Substitutions in a nanobody against a Streptomyces phosphopantetheine-binding protein

The target is a phosphopantetheine-binding protein from Streptomyces, possibly one domain of it: MPLNSARFELTQVRADILSLLGEHIPVQEGVPDDEDLSARGLTSMAIVALIYSIEDHFEVEIPESQMQLRNFLTVKGITEIVLANQR

The starting nanobody binder, numbered sequentially rather than by an antibody scheme, is: EVQLVESGGGLVQPGGSLRLSCAASGRTSSVNEVGWFRQAPGKGRELVASINTRSGSTYYPDSVEGRFTISRDNAKRMVYLQMNSLRAEDTAVYYCAALTIRGGTPIQLYWGQGTQVTVSS

Backbone model:
Amino acid sequence: MPLNSARFELTQVRADILSLLGEHIPVQEGVPDDEDLSARGLTSMAIVALIYSIEDHFEVEIPESQMQLRNFLTVKGITEIVLANQR
Amino acid sequence: EVQLVESGGGLVQPGGSLRLSCAASGRTSSVNEVGWFRQAPGKGRELVASINTRSGSTYYPDSVEGRFTISRDNAKRMVYLQMNSLRAEDTAVYYCAALTIRGGTPIQLYWGQGTQVTVSS
Repeated sequence: MPLNSARFELTQVRADILSLLGEHIPVQEGVPDDEDLSARGLTSMAIVALIYSIEDHFEVEIPESQMQLRNFLTVKGITEIVLANQR
Repeated sequence: EVQLVESGGGLVQPGGSLRLSCAASGRTSSVNEVGWFRQAPGKGRELVASINTRSGSTYYPDSVEGRFTISRDNAKRMVYLQMNSLRAEDTAVYYCAALTIRGGTPIQLYWGQGTQVTVSS
């Protein structure tokens, strides 16, 4: 599979995640993929709300085994979870 | 291990107020955060307020900011949601949720059974 096609899917998923995340914390100045989102004020309960928004937006069901708080502290982690569950 | 019971729902006119209560029992010492979610028919659950049990810090989405206030009484193991200036779009089942976090252990989320709030003329 070409790297370009994987990047475009990744890029769009990431962009959508940033849009959903912006409902809870500021994202306008850019968010590095590995930044701890709790430093921007993302609370544990907001992460739960974000998970529901992700499931609704991407039409995916995130397994309970992957619903560990640490998996959702970075844009990279969130993106990886979405990509893994898109089918 | 953590049991949550909501109360205080009912029928109220637009512009009215309602106060919801969430009574927690069981192993409540591990609860890190308590939140109120709502779910209207045919929609997903929506967070409307949360409070950190240690710091007391609160969060509200824009849709309820200025109208809803979450608070807690630690001695009574109670969390409250004061809802003012209610609108028809606030009609939903309201759920109390408690989140426990322990290092290395998956997040455990506990839910109450919900209390109906109906805003109608």

All structures and binding effects here are model predictions, and experiments might show something different.

Round 1 makes I107L in the binder's CDR3, and the variant is predicted to bind more tightly than the starting design. I107 rests against target L69, whereas L107 lies against target M67 and forms a backbone-to-backbone hydrogen bond with it. Binder L99 also gains contact with target M45. Moving the side-chain branch away from the backbone may let CDR3 settle closer to the target loop. The variant becomes the baseline, the best design so far and the one on which new substitutions are made.

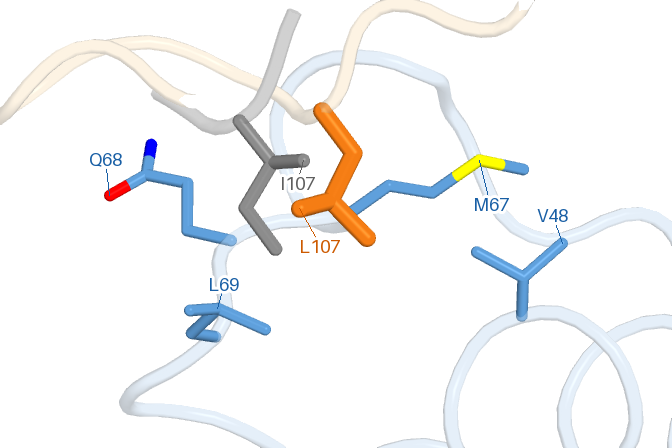
I107L with target V48, M67, Q68 and L69; in the close-ups, the old side chain is gray, the new one orange and the target blue. Only one of the repeated predictions is pictured each time, with dashes for its possible hydrogen bonds; some don't hold up in repeat predictions, and the text doesn't count them.

Round 2 combines G104D/L109F in CDR3, and the pair is predicted to be neutral. G104 only grazes target Q68 and R70, while D104 forms a salt bridge with R70. F109 keeps the leucine's contacts with target V48 and Y52 and also reaches M67. The added contacts bring no net gain, perhaps because an exposed salt bridge competes with water, or because the two effects cancel. Neither substitution is kept.

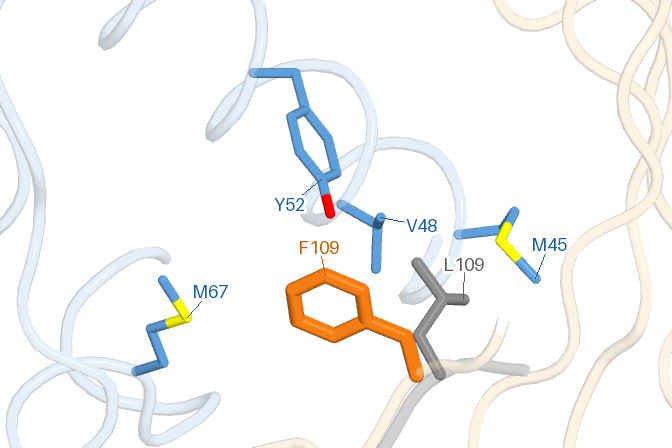
L109F with target M45, V48, Y52 and M67.

Round 3 tests Y59T in CDR2, which ranks about level with the baseline. The tyrosine lies against target H24 and hydrogen-bonds to its backbone, while the shorter threonine only brushes target T43. Binder L47 also loses target A46, and binder P106 loses target E64. That these losses cost so little suggests the H24 contact is dispensable. The baseline retains Y59.

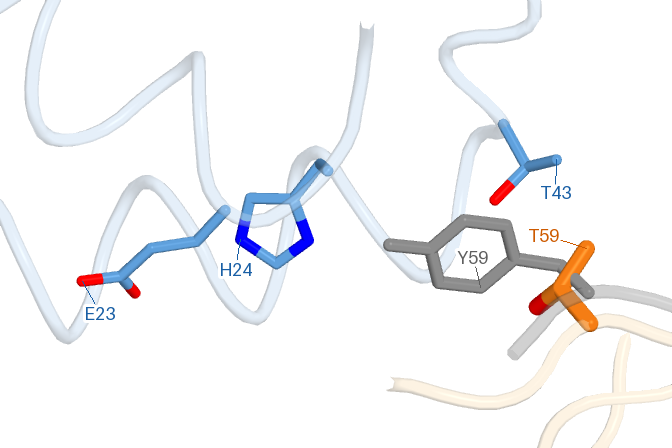
Y59T with target E23, H24 and T43.

In round 4, E33K in CDR1 is predicted to be strongly deleterious. E33 sits against target S44 and M45 and hydrogen-bonds to the M45 backbone; with lysine, the binder cannot be placed reliably. These target residues begin a helix, where exposed backbone NH groups and a partial positive charge suit a carboxylate. Lysine cannot accept such hydrogen bonds and carries the opposite charge, which probably explains the loss. E33 stays.

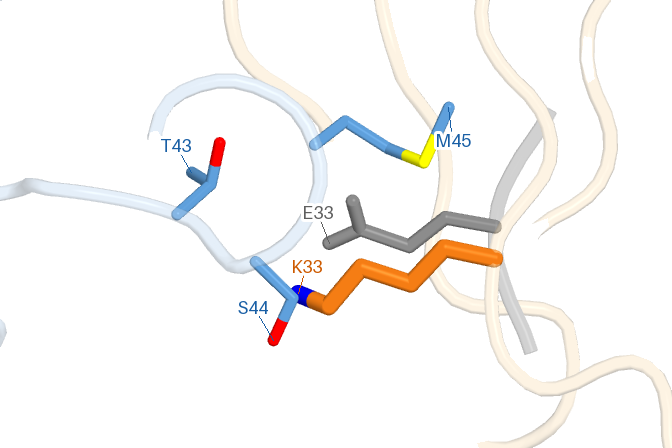
E33K with target T43, S44 and M45.

Round 5 introduces L99W in CDR3, and the variant ranks far lower. L99 fits against target S44, M45 and V48, but the tryptophan variant has no dependable binding mode from which to read contacts. A large, rigid indole is plausibly too bulky for the space that leucine fills beside this helix. The substitution is discarded.

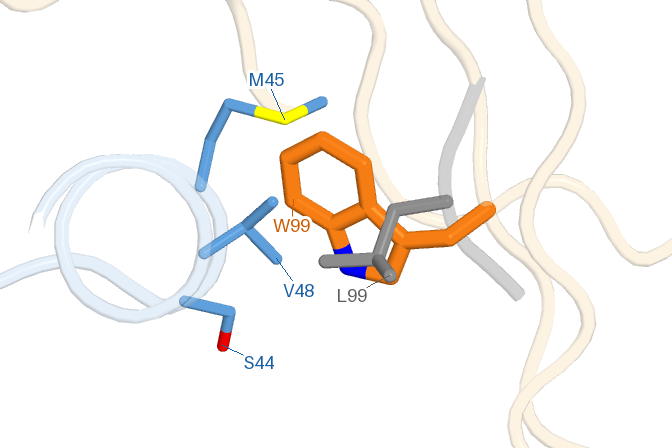
L99W, laid onto the earlier design's pose, with target S44, M45 and V48.

Round 6 pairs L99K/T105S in CDR3, giving a design predicted to bind more weakly. K99 keeps target S44 but loses the nonpolar M45 and V48. Position 105 stays marginal, trading a faint contact with target Q68 for one with M67. Binder L107 and L109 pick up target V48 and M45, respectively, but L107 loses its backbone bond to M67 and binder P106 loses target E64. A charged residue on a hydrophobic patch is a likely cause, although the pair does not isolate it. Both substitutions are dropped.

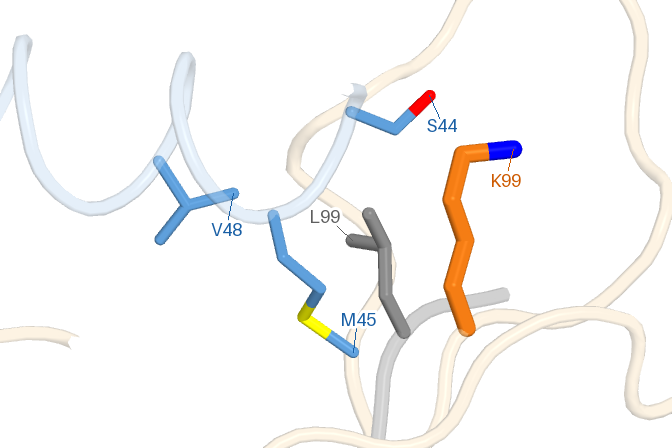
L99K with target S44, M45 and V48.

With E33Y in round 7, the binder is predicted to bind much more weakly. The glutamate's contacts with target S44 and M45, including the backbone hydrogen bond, give way to an unresolved binding mode. Tyrosine is uncharged, so the poor result with lysine is unlikely to reflect positive charge alone. Both replacements are larger and lack the carboxylate, which suggests that the site needs glutamate's fit and acceptor atoms. The baseline is unchanged.

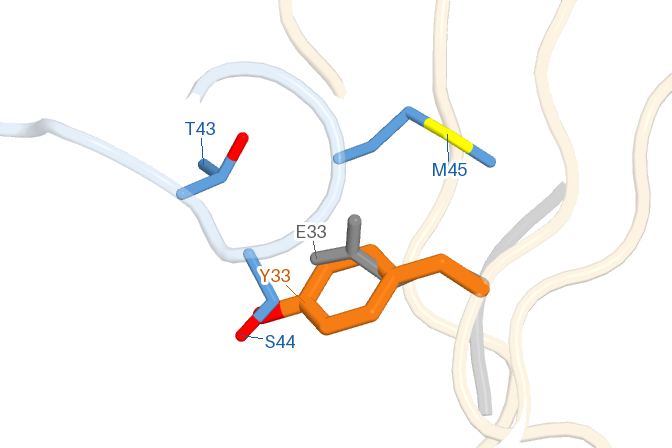
E33Y with target T43, S44 and M45.

Round 8 tests Y59L, which ranks lower. The tyrosine's hydrogen bond and close contact with target H24 are replaced by glancing contacts with H24, T43 and A46. Binder framework residues F37 and R45 gain target V48 and Y52, respectively, while binder L47 loses target A46 and binder P106 loses target E64. Threonine incurs much the same losses without a penalty, so the contacts do not explain why leucine fares worse. Y59 is retained.

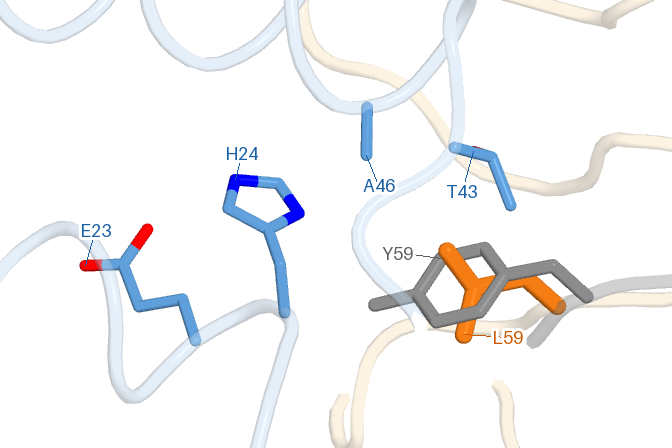
Y59L with target E23, H24, T43 and A46.

In round 9, S50L in CDR2 ranks far below the baseline. S50 lies against target M45, and the leucine variant yields no trustworthy arrangement of the complex. Leucine would normally suit a methionine neighbor, but binder E33, F37, L47 and L99 already surround M45. The small serine probably leaves room that a larger side chain takes away. It remains in place.

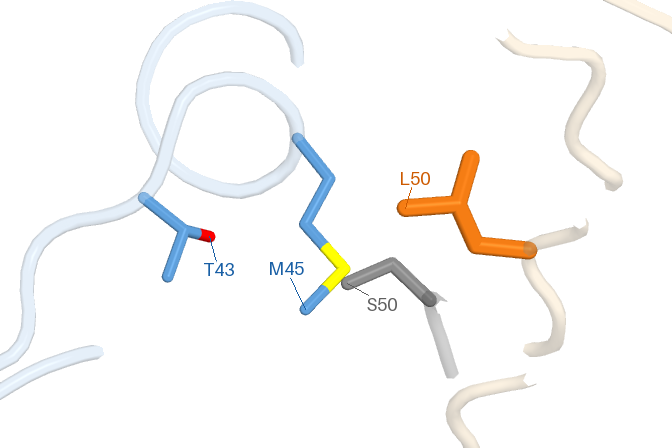
S50L with target T43 and M45.

Round 10 combines V34T in CDR1 with L109I in CDR3, and V34T/L109I is predicted to be beneficial. Position 34 only skims target M45, whether as valine or as the similarly shaped, more polar threonine. I109 keeps target V48 but gives up the leucine's contact with Y52. No new contact explains the gain, and it cannot be assigned to either substitution alone. Both enter the baseline.

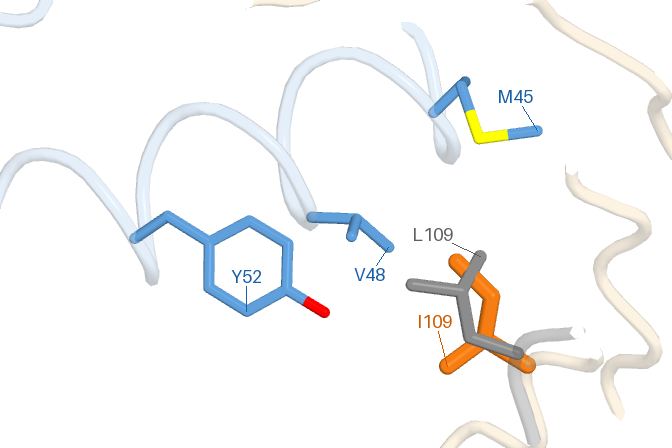
L109I with target M45, V48 and Y52.

Round 11 makes A97G at the base of CDR3 and leaves the ranking essentially unchanged. Alanine and glycine are both only at the fringe of target M45, and binder I109 shifts from target V48 to M45. The alanine methyl appears to add little, and one nonpolar contact may stand in for the other. The substitution is not adopted.

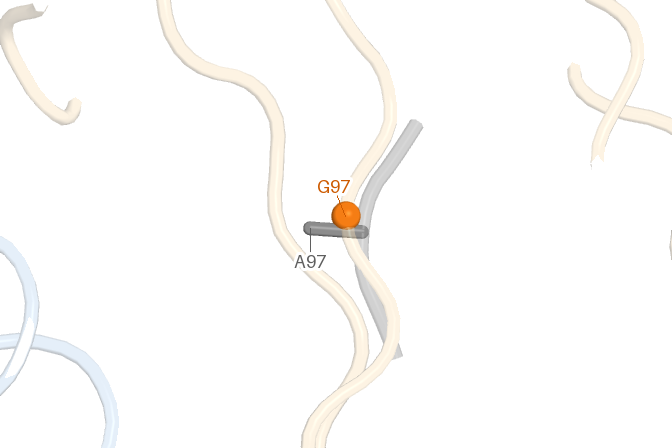
A97G, with no target residue close enough to be drawn.

In round 12, G103E in CDR3 is predicted to bind more tightly. Neither glycine nor glutamate holds a consistent contact with the target, though binder E33 gains contact with target S44. Replacing a flexible glycine may restrict the loop, or the negative charge may act at a distance, but the contacts establish neither mechanism. G103E joins the baseline.

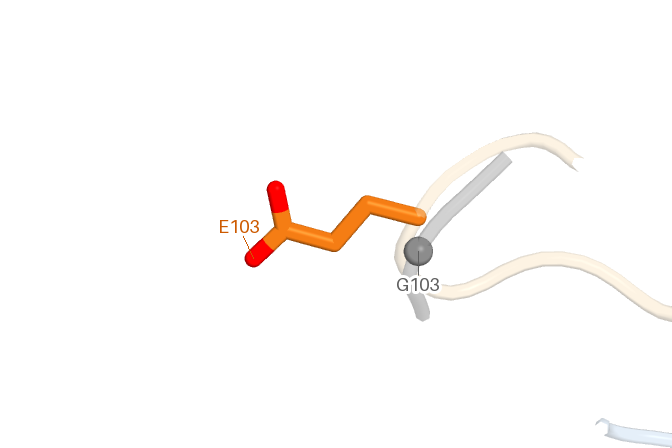
G103E, with no target residue close enough to be drawn.

Round 13 introduces P106H/I109K in CDR3, and the pair ranks far lower. P106 rests on target E64 and S65, whereas H106 lies against target M67 and hydrogen-bonds to its backbone and to Q68. K109 still touches target V48. Binder T105 gains a backbone bond with target L69, while binder E33 loses contact with target S44. The new hydrogen bonds may be outweighed by the loss of proline's rigidity, by a charge beside nonpolar V48, or by both. Neither substitution is carried forward.

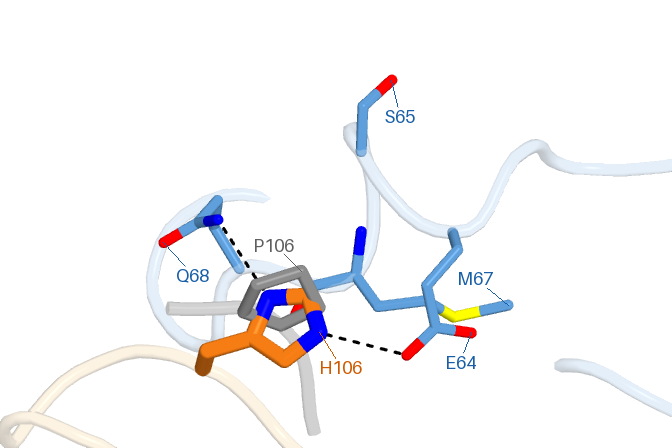
P106H with target E64, S65, M67 and Q68.

Round 14 tests L107N, which is predicted to be strongly deleterious. L107 contacts target M67 and L69 and pairs its backbone with M67; N107 retains only L69. The effect spreads, as binder E33 loses its contact and backbone hydrogen bond with target S44, and binder L99 loses target M45. Asparagine resembles leucine in shape but is polar, so a hydrophobic side chain seems necessary to seat this part of CDR3. L107 stays.

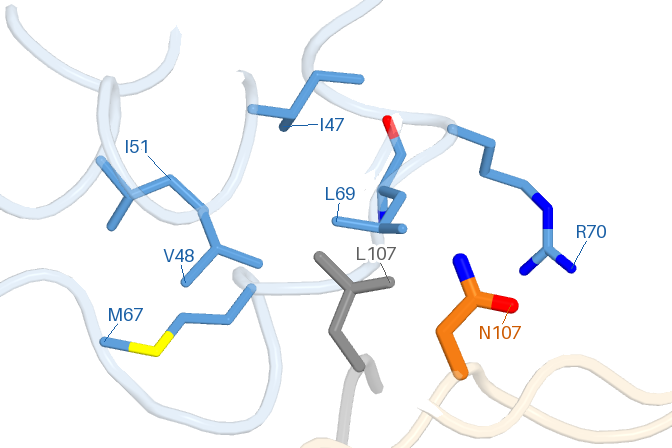
L107N with target I47, V48, I51, M67, L69 and R70.

Round 15 applies L99W to the current baseline, and the variant is predicted to bind more weakly. This time the complex can be modelled, but the binder shifts. Of the leucine's target partners S44, M45 and V48, tryptophan keeps only V48. Binder E33 loses its bonds to the target S44 and M45 backbone and its close fit against S44, gaining a different hydrogen bond to S44. Binder G44 bonds through its backbone to target D56, and binder Y59 reaches target M45. The indole seems to push the binder off its hold on the helix, and L99 is kept.

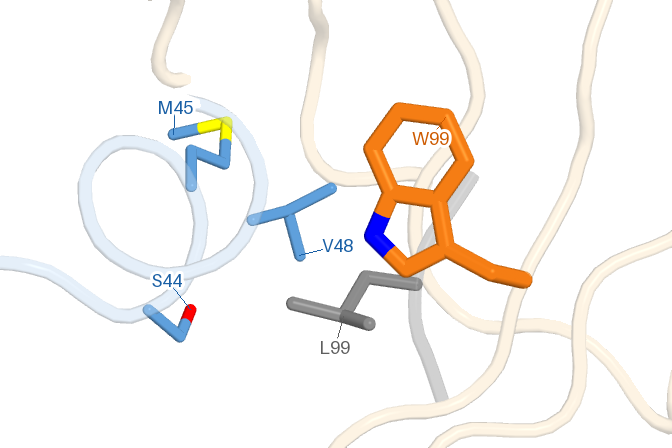
L99W with target S44, M45 and V48.

In round 16, T34S/Q108G, in CDR1 and CDR3, is predicted to be neutral. S34 stays at the margin of target M45, as T34 does, and G108 gives up the glutamine's slight contact with target E64. Both positions appear peripheral, although compensating effects cannot be excluded. The baseline stands.

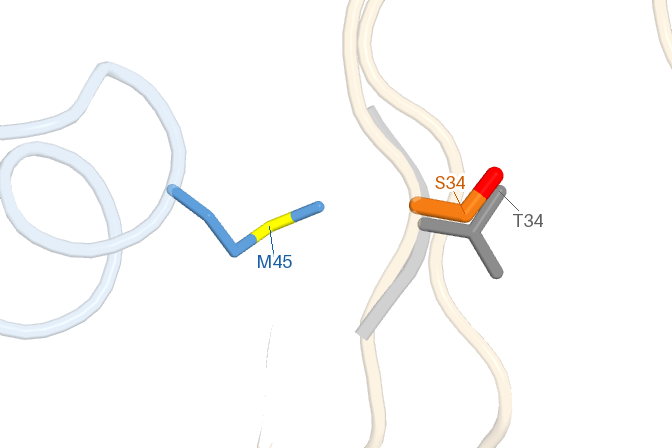
T34S with target M45.

Round 17 makes Y59V, which ranks about the same as the baseline. Here the tyrosine lies against target H24 and hydrogen-bonds to it and to the E23 backbone, while valine only grazes target T43. As with threonine, these contacts can be lost without an evident cost. Both tolerated replacements are small and beta-branched, unlike leucine, which may point to a local shape preference. Y59 remains.

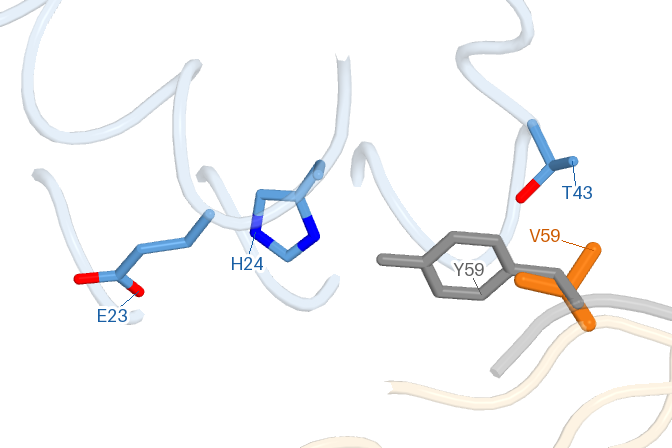
Y59V with target E23, H24 and T43.

Round 18 joins E33R/L99Y, and the design is predicted to bind far more weakly. In the baseline, E33 hydrogen-bonds to the backbone of target S44 and M45, and L99 covers S44, M45 and V48. The variant has no credible placement on the target. Losing the carboxylate and adding an aromatic ring at 99 each echo earlier deleterious substitutions, so either could be responsible. Both are discarded.

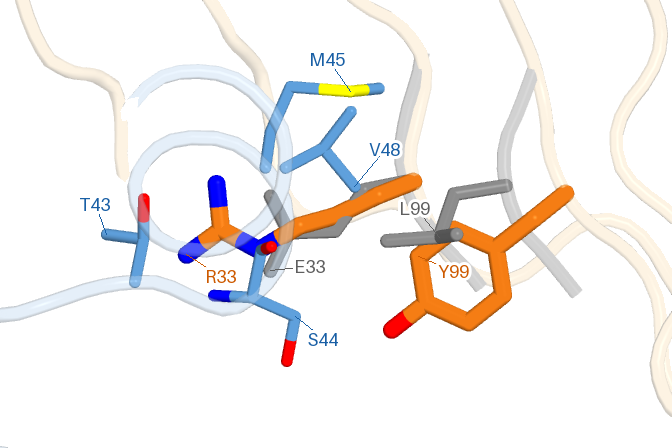
E33R/L99Y, laid onto the earlier design's pose, with target T43, S44, M45 and V48.

In round 19, T105E in CDR3 is predicted to have no appreciable effect. Threonine and glutamate each make only a passing contact with target Q68. The side chain probably faces mostly solvent, where an added charge is easily accommodated. The baseline keeps T105.

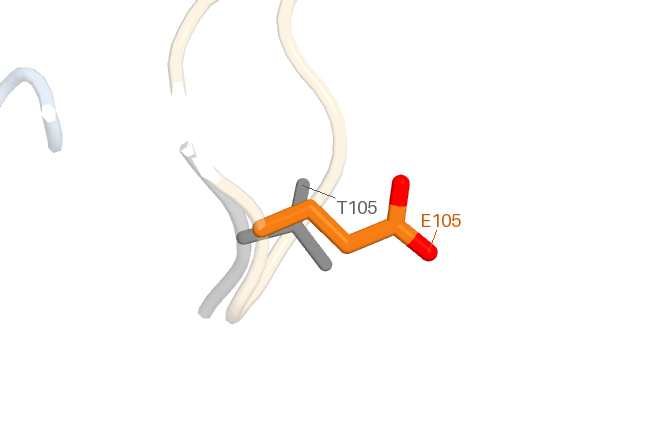
T105E, with no target residue close enough to be drawn.

The best design overall is the baseline from round 12, carrying V34T/G103E/I107L/L109I. It ranks far higher than the starting design, with moderate confidence in its predicted interface. Its sequence is: EVQLVESGGGLVQPGGSLRLSCAASGRTSSVNETGWFRQAPGKGRELVASINTRSGSTYYPDSVEGRFTISRDNAKRMVYLQMNSLRAEDTAVYYCAALTIREGTPLQIYWGQGTQVTVSS

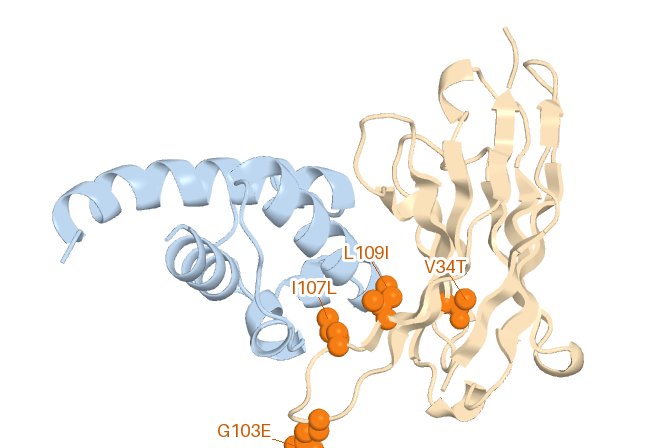
The whole final complex, with the target pale blue, the binder pale orange and the side chains that differ from the start as orange spheres.

The predictions favor a binder that holds the target helix running from S44 to Y52. Binder E33 supplies a carboxylate to the S44 and M45 backbone, L99 provides a medium-sized aliphatic side chain against S44, M45 and V48, and the small S50 appears to leave room for M45. Binder framework residues F37, L47 and W111 cover target M45, A46, A49 and Y52 between them, though none is varied here. At the neighboring patch, leucine is favored at binder position 107, where it contacts target M67 and L69 and pairs with the M67 backbone. Binder P106 against target E64 and S65 and a nonpolar residue at 109 against target V48 complete the site, with support only from paired substitutions.

Away from this core, the predictions favor glutamate over glycine at binder position 103, for reasons that remain unclear. Positions 34, 97, 105 and 108 appear more permissive, and 59 accepts threonine or valine, though leucine ranks lower. The predictions disfavor replacing E33 with a basic or aromatic residue, adding bulk at 50 or 99, and putting polar or charged side chains against the target's hydrophobic surface. Extra hydrogen bonds or salt bridges at the edge are not by themselves enough to raise a design's rank.